The target is the Fe2+ transport system protein FeoA from Actinomycetes: MTRNLSDCDPGDACTLRRVLGPRPQARRLLELGLVPGTALRVVARGATGGLLVAAGTARVAVDATVARLLVVDAPAAA

The starting binder is a nanobody, numbered sequentially along its chain: EVQLVESGGGLVQPGGSLRLSCAASGFTVSTYVIAWFRQAPGKEREGVSGIIQPFGYTYYADSVKGRFTISSDNAKNTVYLQMNSLRPEDTAVYYCARGDPGLTVVDRTPTYDYWGKGTLVTVSS

All structures and outcomes here are computed predictions, and none has been tested experimentally.

Q: In the starting design, CDR2's I52 packs on target L52, and CDR3's R108 hydrogen-bonds to the target's L32 backbone. Is my colleague right that I52V with R108L is predicted to bind more poorly?

A: No, predicted binding is comparable, and the start remains the working design. V52 only grazes target A61, and L108 grazes target L32. Binder Y57 gains a hydrogen bond to target R59, which may offset the losses.

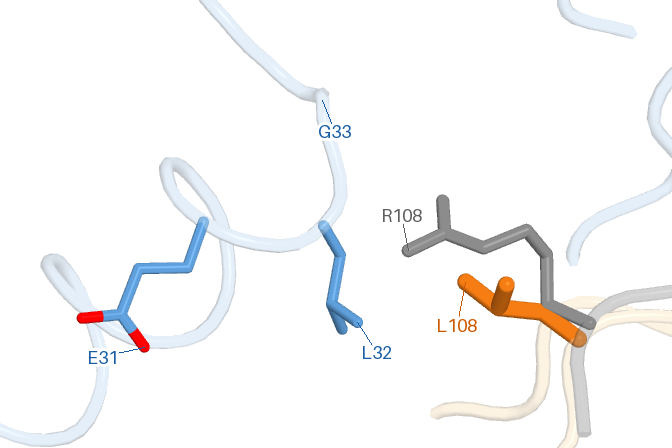
R108L near target E31, L32 and G33, with the old side chain gray, the new one orange and target residues blue. The close-ups each come from a single predicted structure, whose polar contacts are dashed; a bond that most other predictions lack is treated as absent in the text.

Q: CDR2's F55 lies against target G46, G50, L51, L52 and A61, while CDR3's L103 packs on the target helix at R28, L29 and L32. With F55L and L103D, would predicted binding suffer?

A: Yes, severely, and both are dropped. No reliable pose emerges. Placing a charge against the helix leucines is a plausible cause, though the smaller residue at 55 may contribute.

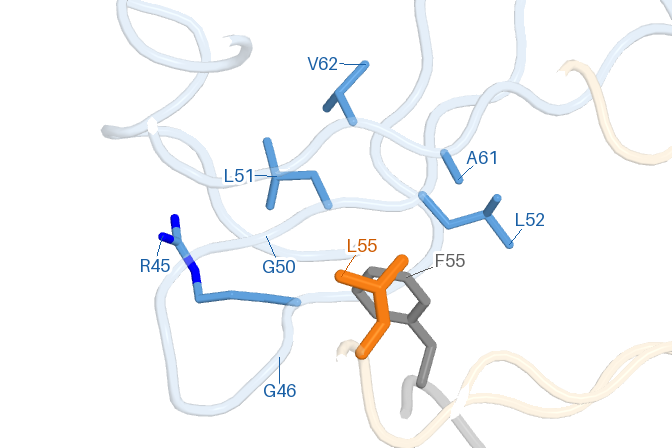
F55L near target G46, G50, L52 and A61.

Q: F55 covers the target strands around G46 and L52, and CDR2's Y59 packs on target R59. Comment on whether F55D with Y59W favors or disfavors predicted binding.

A: It does neither, so the working design stands. D55 still meets target G46 and hydrogen-bonds to target T48, while W59 finds no lasting contact. Binder Y57 shifts to target R45. New polar contacts may compensate for lost packing.

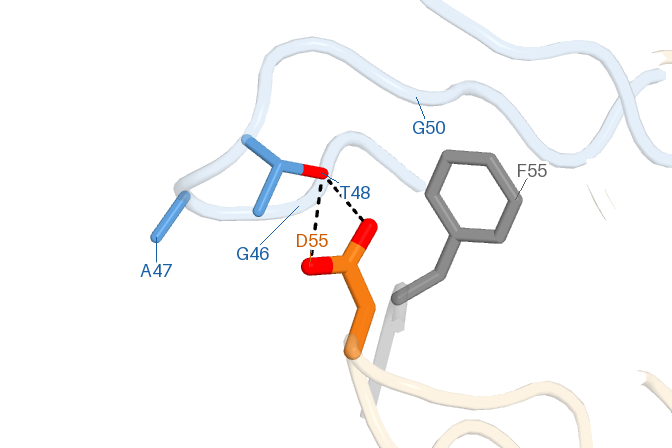
F55D near target G46 and T48, with the old binder superposed on the new pose.

Q: CDR3's T104 pairs backbone to backbone with target A61. Would the T104V variant be expected to lose grip?

A: No, its predicted grip tightens, and it becomes the working design. V104 keeps the hydrogen bond and now packs on A61, while binder Y57 bonds to target R59. Valine retains threonine's strand-friendly branching but replaces the hydroxyl with a methyl, which probably suits the nonpolar alanine.

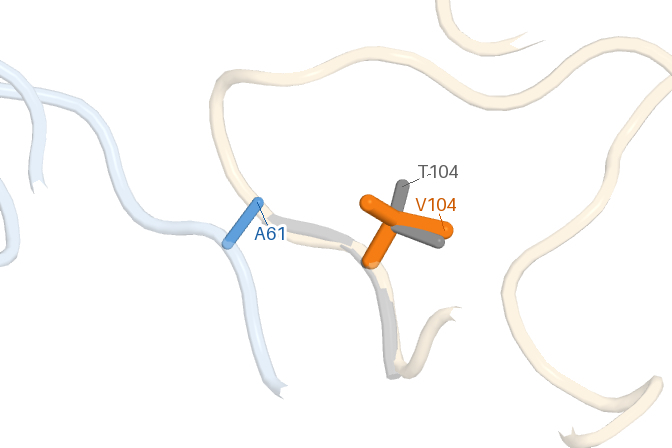
T104V beside target A61.

Q: In CDR3, G102 forms a backbone hydrogen bond with target D63. V106 forms one with target R59 and also packs on it. Rate G102A with V106A for predicted binding.

A: Very harmful, most likely, and neither is kept. The model cannot place the binder with confidence. Both positions pair with the target backbone, so losing glycine's flexibility or valine's strand preference could be responsible.

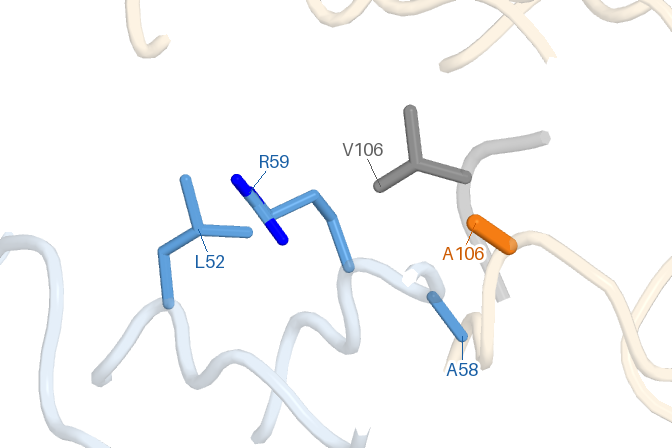
V106A near target L52, A58 and R59.

Q: V106 holds target R59 through both backbone and side chain. My colleague expects V106Q alone to bind more poorly than the working design. Do you agree?

A: Yes, predicted binding is far poorer, so valine stays. There is no dependable pose. Glutamine could make the same backbone bond, which suggests that valine's compact, branched side chain matters.

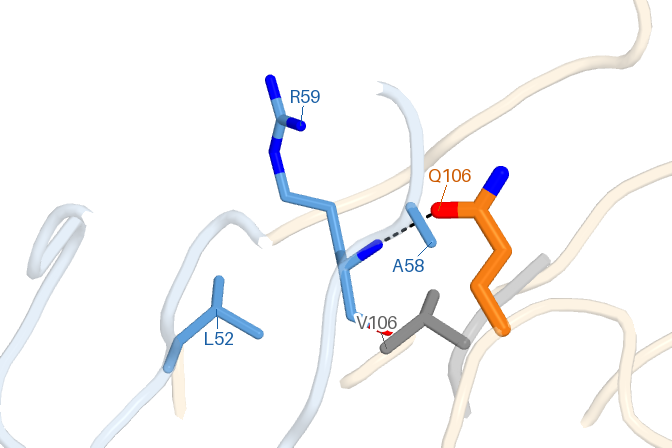
V106Q near target L52, A58 and R59.

Q: G102 bonds to the target's D63 backbone, and CDR3's V105 packs on target L32. If G102V and V105K were made, would predicted binding suffer?

A: Yes, greatly, and the pair is discarded. The binder's placement becomes uncertain. Lysine brings charge to a nonpolar contact and valine restricts the backbone at 102, so either could be the cause.

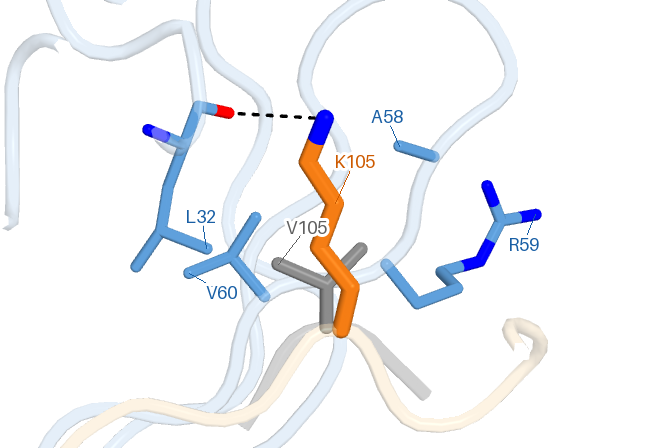
V105K near target L32, R59 and V60.

Q: CDR1's T31 has no regular target contact, while L103 rests on target R28, L29 and L32. Does T31S with L103F favor or disfavor predicted binding?

A: It disfavors it, and neither change is kept. S31 stays clear of the target. F103 keeps the helix contacts and reaches target V60, but binder T111 loses target L32. The larger ring may disturb the loop's seating.

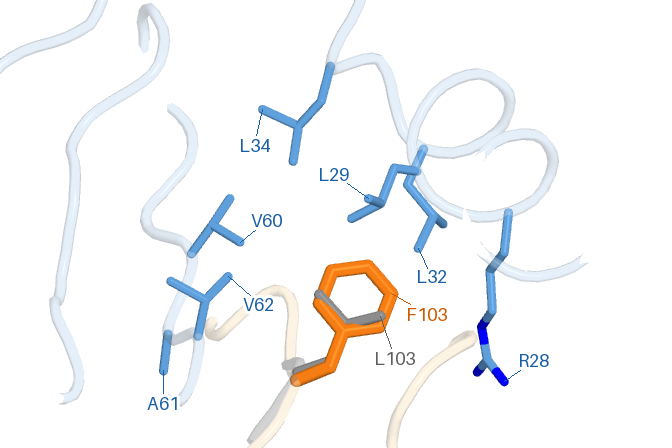
L103F among target R28, L29, L32 and V60.

Q: V105 packs on target L32, and CDR3's D107 skims target T57, A58 and R59. Would a V105Q, D107Y variant lose grip in the model?

A: Yes, its predicted grip loosens sharply, so the working design is unchanged. No convincing pose appears. A polar amide probably suits L32 poorly, although the bulky tyrosine cannot be ruled out.

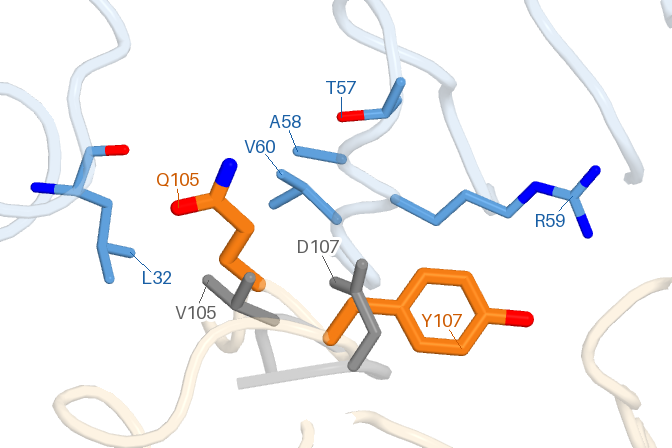
V105Q and D107Y near target L32 and the stretch from T57 to V60.

Q: CDR2's Y57 packs on target V43 and L52 and hydrogen-bonds to target R59. CDR3's P110 brushes target R28. How do Y57Q and P110S together rate for predicted binding?

A: Strongly beneficial, most likely, and both join the working design. Q57 keeps the packing without the R59 bond. S110 hydrogen-bonds through its backbone to target R28, and binder R108 gains packing on target L32 and a bond to the target's E31 backbone. Removing proline may let CDR3 settle against the helix, but neither change is tested alone.

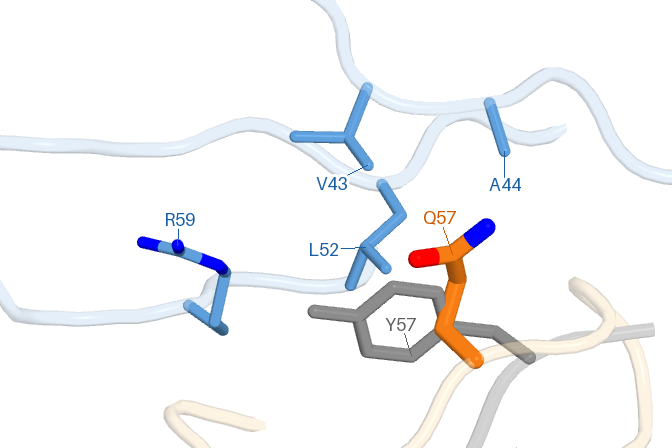
Y57Q near target V43, L52 and R59.

Q: Q57 packs on target V43 and L52, and G102 bonds to target D63. Is it true, as my colleague thinks, that Q57L with G102K is predicted to bind more poorly?

A: Yes, your colleague is right, and both are dropped. K102 keeps the backbone bond and packs on target D63 and V66, so a side chain can fit here. L57 moves to target A44, binder I52 loses target L52, and binder F55 shifts toward target V62 and D63. This rearrangement of CDR2 may account for the decline.

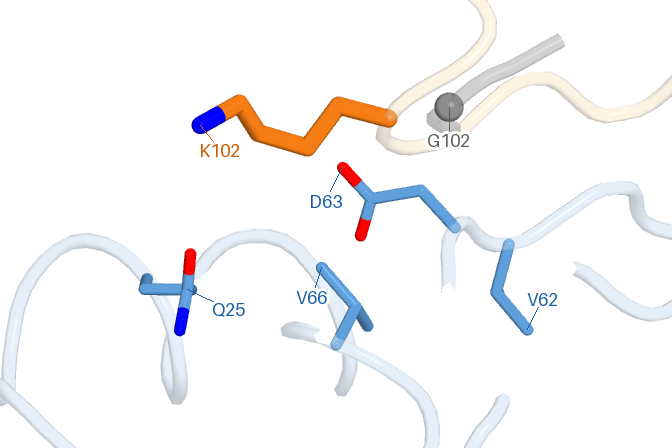
G102K near target D63 and V66.

Q: V105 packs on target L32 and V60. R108 packs on that same L32 and bonds to the target backbone at E31 and L32. Would predicted binding suffer with V105N and R108P?

A: Yes, badly, so neither is adopted. The model finds no trustworthy pose. Asparagine is polar, like the earlier replacements at 105, while proline removes arginine's hydrogen bonds and stiffens the loop. Either might explain it.

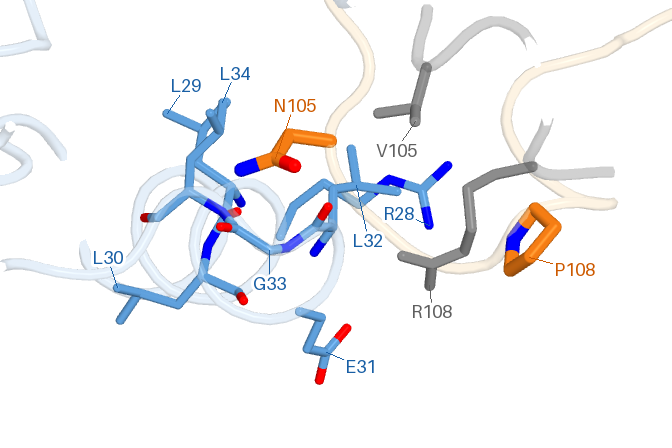
V105N and R108P near target R28 to L34, with the variant superposed on the earlier design's pose.

Q: L103 now sits against target L29 and L32. Comment on how L103F alone affects predicted binding.

A: It disfavors binding in the model, and leucine stays. F103 additionally reaches target L34, V60 and V62, yet binder R108 loses its bond to target E31. The ring may be too bulky for this site, so wider contact need not mean a better fit.

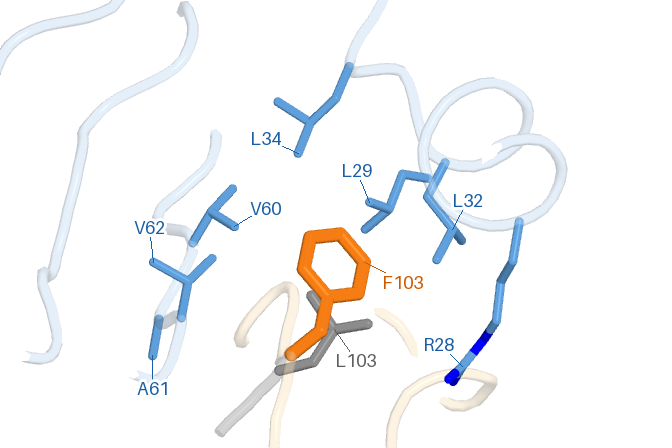
L103F among target L29, L32, L34, V60 and V62.

Q: CDR3's P101 lightly touches target A61, V62 and D63. Would P101Y be expected to lose grip?

A: Yes, its predicted grip loosens greatly, and proline stays. Y101 makes no consistent target contact. Proline's value may lie in shaping the loop just before it pairs with the target strand.

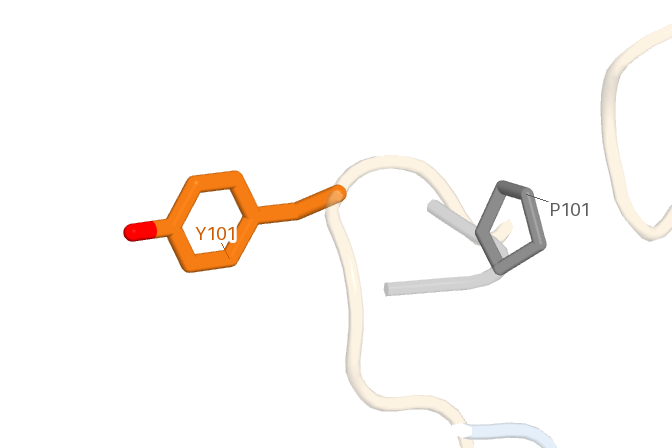
P101Y, with the old binder superposed on the new pose.

Q: Rate P101L, at the same lightly touching position beside target A61 to D63, for predicted binding.

A: Very harmful, most likely, so it is set aside. L101 gains a backbone hydrogen bond with target D63, but binder I52, F55 and R108 lose contacts with target L52, A61 and E31, respectively. These scattered losses again suggest that proline organizes the loop.

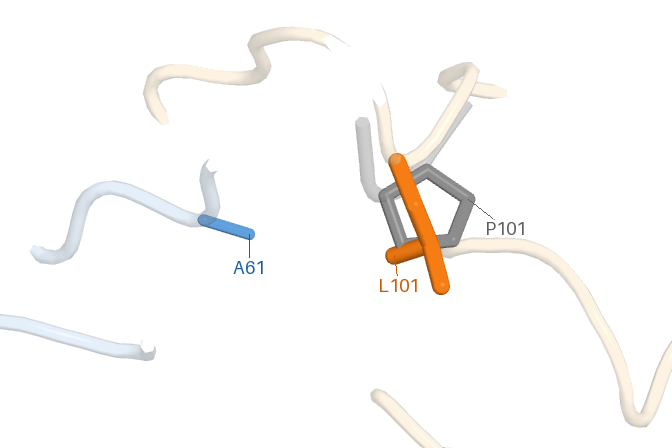
P101L beside target A61.

Q: V106 pairs with and packs on target R59. My colleague thinks V106Y would have poorer predicted binding. What is your opinion?

A: It is far poorer in the model, and valine stays. No pose is credible. Tyrosine joins glutamine, and alanine in a paired change, in pointing to a need for valine's size and branching.

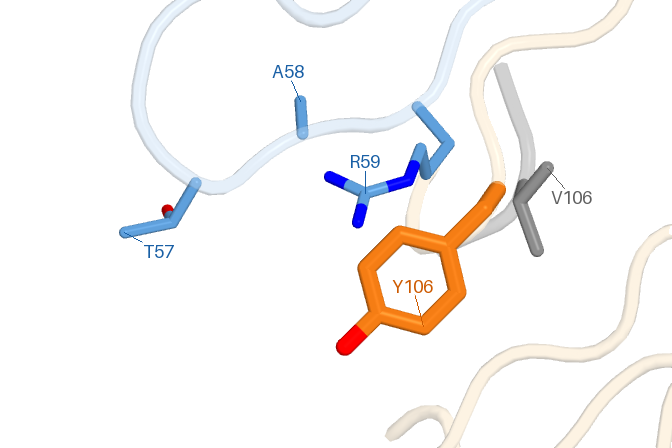
V106Y near target T57, A58 and R59.

Q: I52 packs on target L52, while CDR3's D113 has no stable target contact. If I52M and D113G were made, would predicted binding suffer?

A: No, it would improve, and both enter the working design. M52 still packs on L52, and G113 stays off the target. Binder F55 loses target R45, and binder R108 loses its bond to target E31. The contacts do not explain the gain, and neither change can be credited separately.

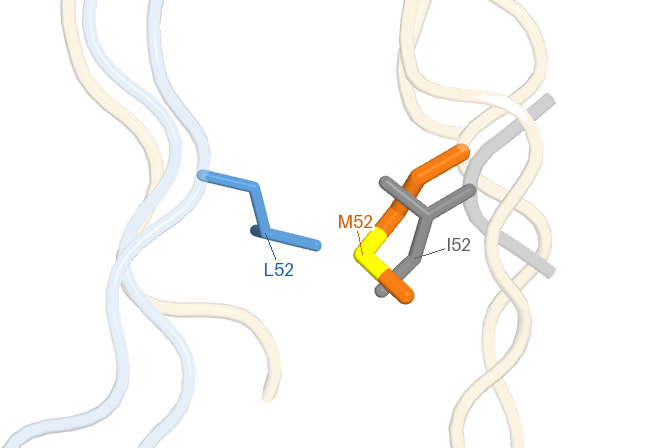
I52M beside target L52.

Q: CDR2's P54 grazes target G46 and A47, and CDR3's T109 makes no sustained contact. Does P54E with T109D favor or disfavor predicted binding?

A: It does neither, and the working design stands. E54 packs on target G46 and hydrogen-bonds to the backbone and side chain of target T48. Binder F55 regains target R45, and D109 stays clear. The new bonds may only repay the cost of taking glutamate out of water.

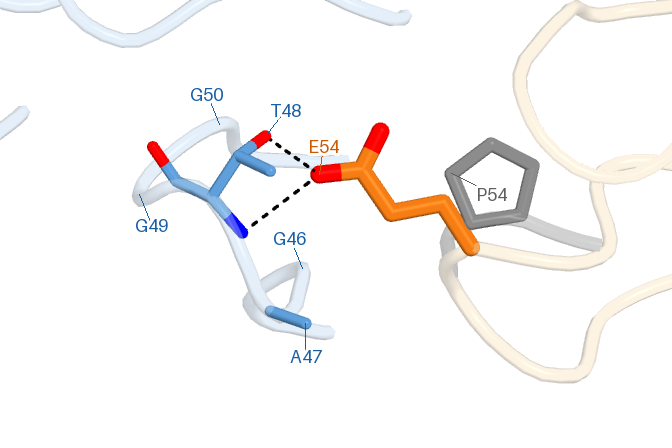
P54E near target G46, A47 and T48.

The best design carries I52M, Y57Q, T104V, P110S and D113G, and its predicted binding is far better than the start's: EVQLVESGGGLVQPGGSLRLSCAASGFTVSTYVIAWFRQAPGKEREGVSGIMQPFGQTYYADSVKGRFTISSDNAKNTVYLQMNSLRPEDTAVYYCARGDPGLVVVDRTSTYGYWGKGTLVTVSS

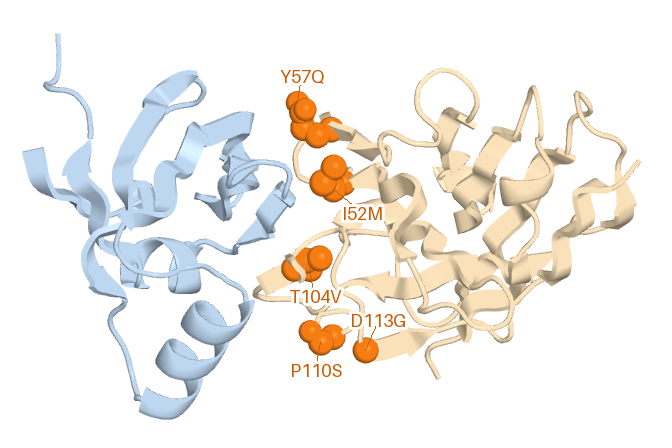
The final complex, with the target pale blue, the binder pale orange and side chains that differ from the start as orange spheres.

The predictions favor a CDR3 that runs along the target strand, with binder G102, V104 and V106 bonding to the backbone of target D63, A61 and R59. They prefer proline at 101 and valine at 104 and 106. Glycine is the best-supported choice at 102, though it is never changed alone. Binder L103 and V105 supply medium-sized nonpolar side chains for the patch formed by target L29, L32 and V60. Binder T111 also packs on target L32, and binder D100 forms a salt bridge with target R28.

In CDR2, M52, F55 and Q57 cover the strands around target L52, with some tolerance for substitution at 52 and 55. Q57 with S110 brings the largest predicted gain. The predictions argue against replacing P101 or V106 and against phenylalanine at 103. From paired changes only, they also discourage charged or polar residues at 103 and 105. Added hydrogen bonds to target T48 come with no net predicted benefit.